# A helical minibinder against an actinomycete polyketide cyclase

The target was a polyketide cyclase from Actinomycetes, possibly a single domain of the full protein, and the binder was a 64-residue miniprotein with three helices. All structures and binding effects described here were computed, and none was measured.

Target sequence: MRYESTVVIDAPPSRVWEVFSDIARWPEWTPTVDALDLLDPGPLRVGSRARIRQPRLPEAVWRVTELADGRRFTWVSGGFGLRTAGIHEIEATPGGTRALLVIEQRGPLAPLVNLLAGRLTRRYLELEGQGLKARSERP

Starting design: MLTYEEALEAIKRYVREALKNGGDVDPDDMFYRVMKFAEKIEDPDEREELKAFLRQLFAAAAAQ

The starting design lay against a leucine-rich helical stretch of the target and the loops beside it. In binder helix 1, E5 and L8 met the target's loop residue F80, while L8, I11, K12, V15 and L19 together covered target P108, L109, P111, L112 and L115. Helix 2 brought M30 against target L115.

In helix 3, F53, L57, F58 and A61 shared the surface formed by target L109, L112, V113 and L116. Binder Q56 rested on target P58, and the backbones of binder A60 and Q64 made hydrogen bonds to target R56. Every mutation below was made in the binder, on the running best at the time.

## L8F

When L8F was introduced in helix 1, the predicted complex with the target was far weaker. The leucine had fitted among target F80, P108 and L109, whereas the phenylalanine variant could not be placed on the target with confidence. A rigid ring may have been too bulky for that space, although the uncertain pose could not confirm this. The starting design was retained.

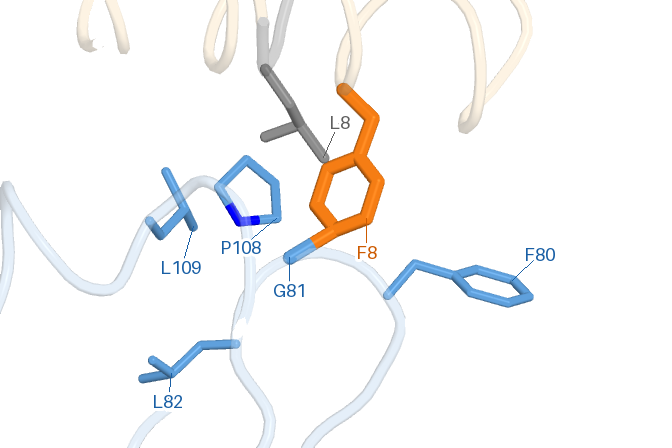
L8F beside target F80, G81, L82, P108 and L109, with the old side chain in gray, the new one in orange and target residues in blue. Each close-up shows one of several predicted models, with close polar atoms joined by dashes; a bond that most other predictions lack is treated as absent in the text.

## A60I

The call for A60I, near the end of helix 3, was that predicted binding went up. Isoleucine preserved alanine's backbone hydrogen bond to target R56 and also reached target A117 and L120. The larger side chain probably buried nonpolar surface that a methyl group had left uncovered. This design became the running best.

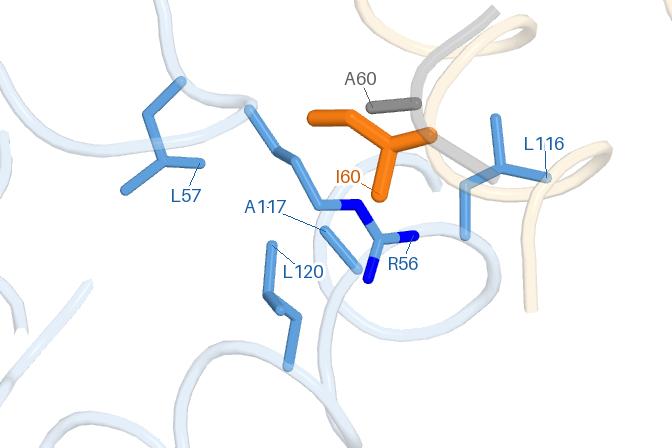
A60I with target R56, L57, L116, A117 and L120.

## Q56N

What Q56N did to modelled binding was strengthen it. In helix 3, glutamine had leaned on target P58; asparagine, shorter by one methylene, instead formed a hydrogen bond to the backbone of target R56. The shorter side chain seems to have positioned its amide better, enough to outweigh a lost contact between binder F58 and target L112. A60I/Q56N was carried forward as the running best.

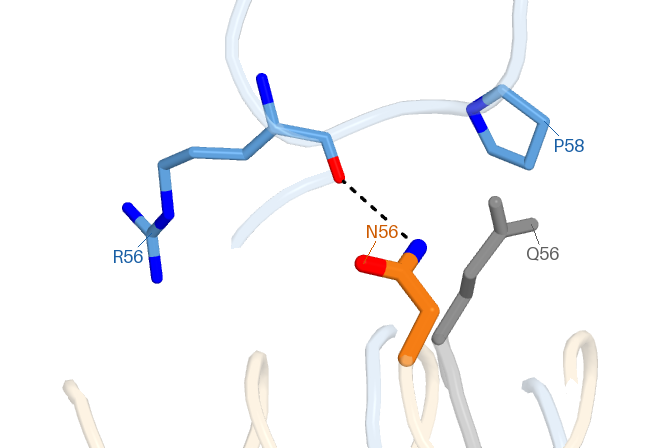
Q56N beside target R56 and P58.

## L57R

For the L57R variant, predicted affinity relative to the running best fell steeply. The leucine had projected from helix 3 into target L112, V113 and L116, and with arginine no reliable binding mode emerged. Burying a charge among hydrocarbon side chains costs hydration energy, which is a likely reason for the loss. Leucine was kept.

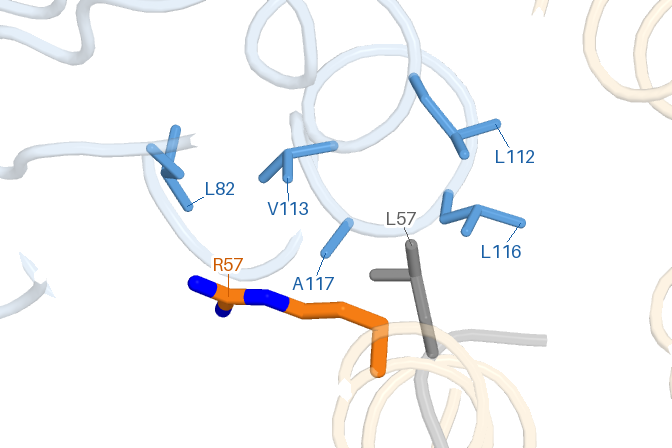
L57R among target L82, L112, V113, L116 and A117.

## N56D

Our model estimated that N56D diminished binding. Aspartate lay against target P58 and lacked asparagine's hydrogen bond to the backbone of target R56. Elsewhere, binder F53 exchanged target F80, which it touched in the running best, for L82, and binder F58 regained target L112. Aspartate resembles asparagine in shape, but its charged side chain cannot donate a hydrogen bond, which may explain the difference. Asparagine stayed.

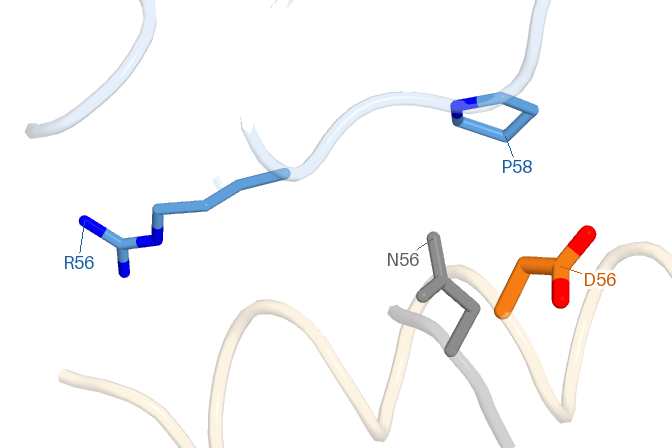
N56D next to target R56 and P58.

## Y4F

With Y4F introduced near the start of helix 1, the computed complex was weaker. Tyrosine had only grazed target F80 and G81, and phenylalanine made no persistent target contact. Binder F53 lost target F80, while binder N56 and F58 picked up target P58 and L112, respectively. These shifts did not clearly explain why removing the hydroxyl mattered. The mutation was dropped.

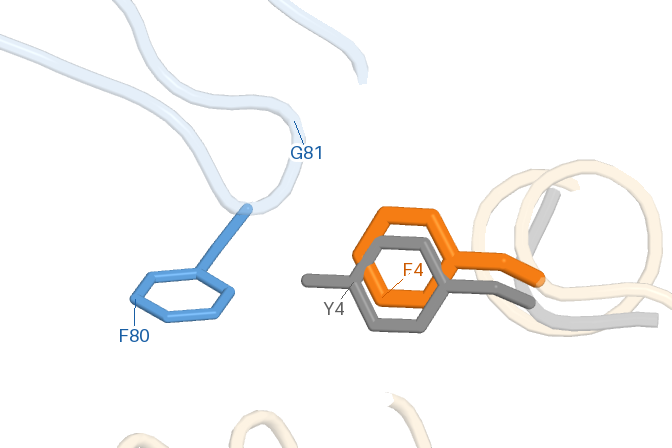
Y4F near target F80 and G81.

## L50I

For L50I in helix 3, the prediction was that binding stayed about flat. Leucine had brushed target L109, whereas isoleucine settled against target F80, and binder L8 lost its contact with target G81. Moving the branch point preserved size and hydrophobicity, and apparently traded contacts of similar value. The running best was unchanged.

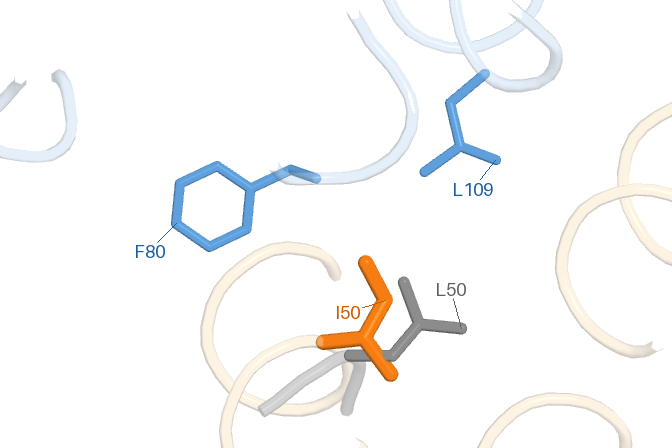
L50I with target F80 and L109.

## E9Y

What E9Y did to predicted binding was leave it much as it was. In helix 1, glutamate had made only glancing contact with target P108, and tyrosine lay more fully against it. Aromatic rings often pair well with proline, but this contact may have been too peripheral to matter. The mutation was not adopted.

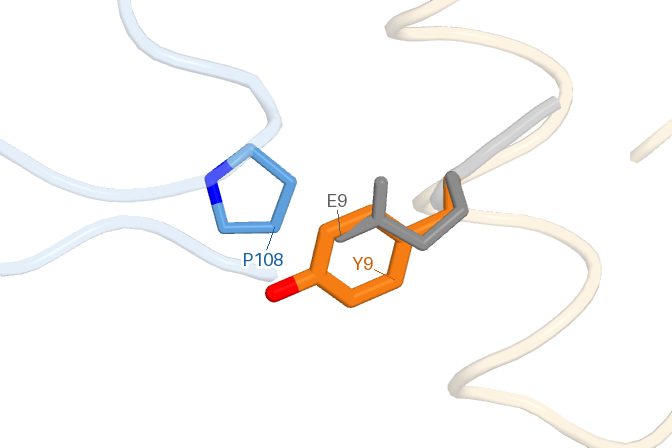
E9Y beside target P108.

## Y4W

For the Y4W variant, computed affinity fell far below that of the running best. Where tyrosine had skimmed target F80 and G81, tryptophan pressed against target F80, P108 and L109. The rest of helix 1 sat differently: I11 moved from target L109 to L112, V15 gained target L115 and L116, L8 lost target G81, and K12 lost target P108. The large indole appears to have won its contacts by displacing a better arrangement of the helix. Tyrosine was retained.

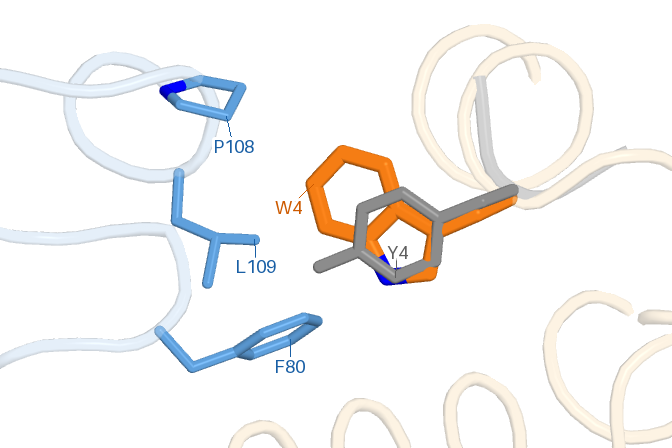
Y4W with target F80, P108 and L109, showing the old binder superimposed on the new pose.

## L8K

By our model's estimate, L8K greatly diminished binding. Lysine touched target G81, P108 and L109, just as leucine did in the running best, and binder F58 gained target L112, so the contacts alone did not account for the result. A plausible cause was the cost of holding a charged amine in nonpolar surroundings. The mutation was discarded.

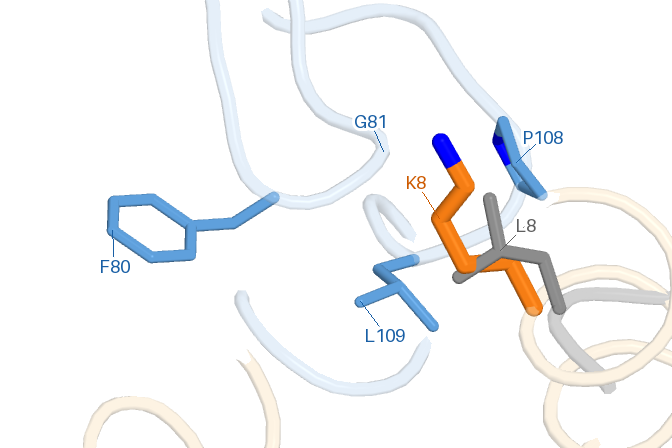
L8K among target F80, G81, P108 and L109.

## F53L

When F53L was introduced in helix 3, the modelled complex was much weaker. Phenylalanine had spanned target F80, L109 and V113, but leucine scarcely reached L109. Binder L8, I11 and L57 also lost target G81, L109 and L112, respectively, although binder N56 gained target P58. The ring probably both bridged the target's loop and helix and helped seat neighbouring binder residues. Phenylalanine stayed.

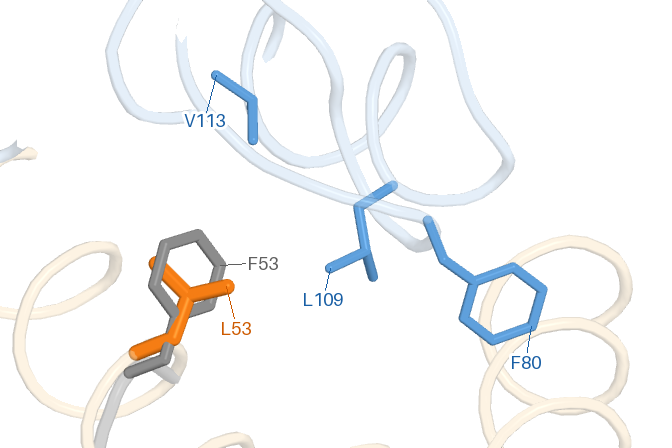
F53L facing target F80, L109 and V113.

## N56S

The call for N56S was that expected binding went down. The hydrogen bond to the backbone of target R56 disappeared, leaving serine in faint contact with target P58. Serine can donate a hydrogen bond but was probably too short to make this one. Together with glutamine and aspartate, it suggested that both length and amide chemistry mattered here. Asparagine was kept.

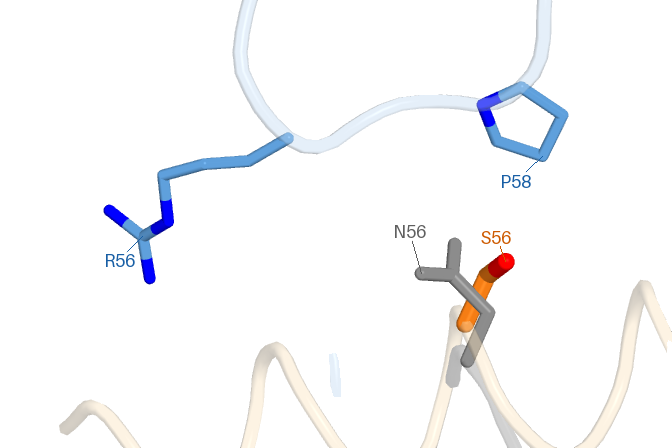
N56S with target R56 and P58.

## L50H

The predicted effect of L50H on binding was to weaken it severely. Leucine had lightly touched target L109, and histidine made similarly marginal contact with target F80 and L109, while binder F53 lost target V113. Since isoleucine had been tolerated, the more polar ring may have disturbed the hydrophobic packing that supported binder F53. The running best stood.

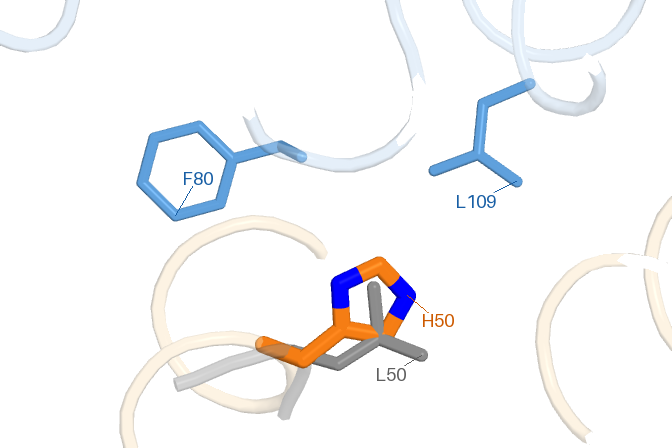
L50H near target F80 and L109.

## L8F in the A60I/Q56N background

For L8F in this background, predicted affinity relative to the running best fell sharply. Leucine had contacted target G81, P108 and L109; phenylalanine kept G81 and L109 but exchanged P108 for F80. In helix 3, binder N56 lost its hydrogen bond to the backbone of target R56. This suggested that extra bulk in helix 1 altered the seating of the whole binder. The mutation was again set aside.

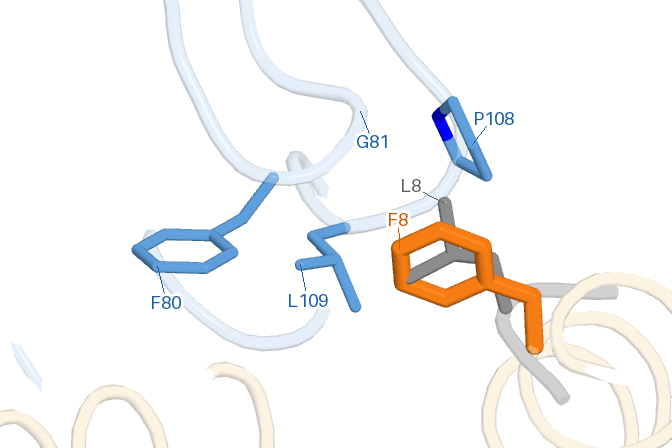
L8F among target F80, G81, P108 and L109.

## L57N

Our model estimated a large loss of binding for L57N. Leucine had nestled against target L112, V113 and L116, whereas the asparagine variant had no well-defined position on the target. A small neutral amide thus fared poorly, as the long, charged arginine had, pointing to loss of hydrophobic fit as the shared cause. Leucine was retained.

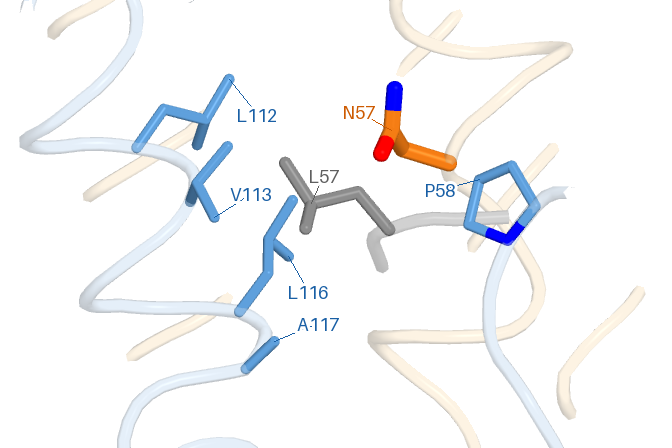
L57N with target P58, L112, V113, L116 and A117.

## F53I

Once F53I was introduced, the predicted complex was far weaker. The ring that had touched target F80, L109 and V113 was gone, and the resulting pose was too uncertain to interpret. As with leucine at this position, hydrophobicity alone seemed insufficient without phenylalanine's reach and flat face. The mutation was not kept.

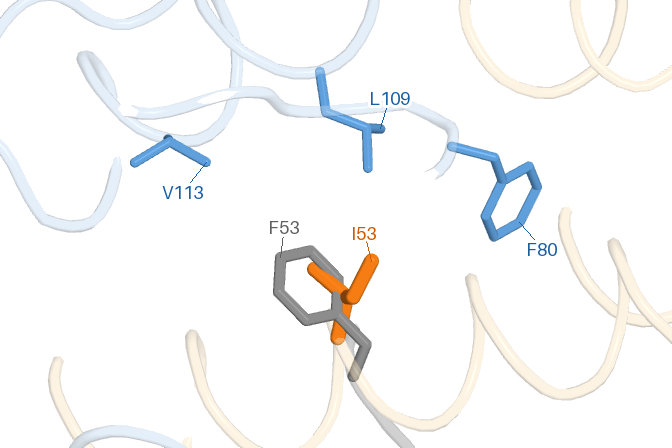
F53I beside target F80, L109 and V113.

## F58Y

The call for F58Y in helix 3 was that computed binding went down. Both rings rested on target L116, but with tyrosine, binder F53 shifted from target F80 to L82 and binder L8 lost target G81. The added hydroxyl may therefore have acted indirectly, by changing how the helices met the target's loop. The running best was unchanged.

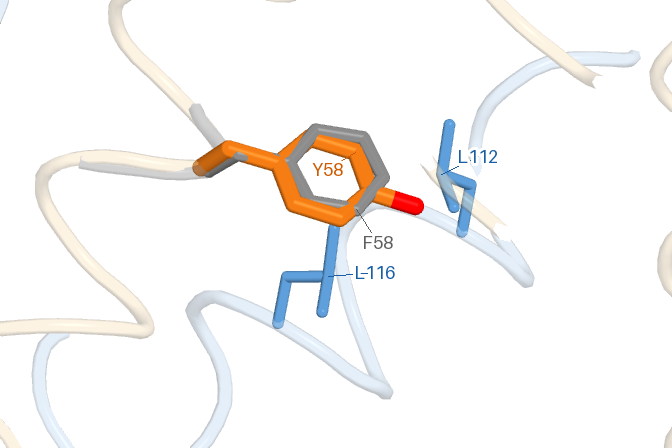
F58Y near target L112 and L116.

## The final design: A60I/Q56N

The best design overall carried A60I/Q56N. It was predicted to bind far better than the starting design, and its interface was modelled with confidence.

Final design: MLTYEEALEAIKRYVREALKNGGDVDPDDMFYRVMKFAEKIEDPDEREELKAFLRNLFAIAAAQ

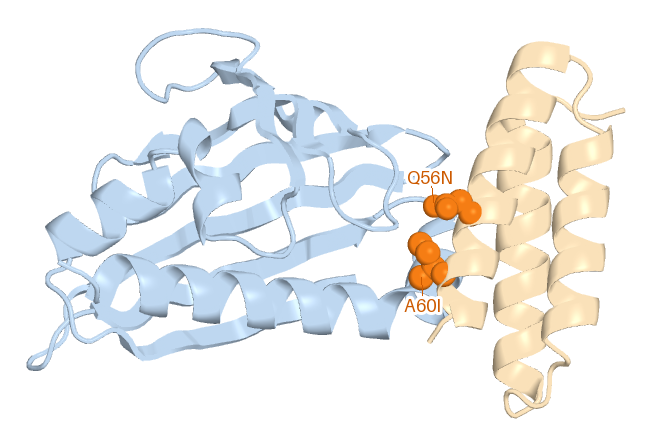
The whole final complex, with the target in pale blue, the binder in pale orange and the A60I/Q56N side chains as orange spheres.

## What this target wants from a binder

The predictions favored close nonpolar coverage of the target surface from P108 to L120 and of the adjoining F80 loop. Binder positions 8, 53 and 57 appeared to carry this interface: leucine at 8 against target G81, P108 and L109, phenylalanine at 53 across target F80, L109 and V113, and leucine at 57 against target L112, V113 and L116.

Around that core, the predictions favored isoleucine at binder position 60, reaching target A117 and L120, and asparagine at 56, hydrogen-bonded to the backbone of target R56. They also preferred tyrosine at binder position 4, phenylalanine at 58, and either leucine or isoleucine at 50.

They argued against charge or an aromatic ring at binder position 8, charged or polar residues at 57, smaller aliphatic residues at 53, histidine at 50 and tryptophan at 4. New contacts alone did not ensure better predicted binding, particularly when they came at the expense of the existing fit.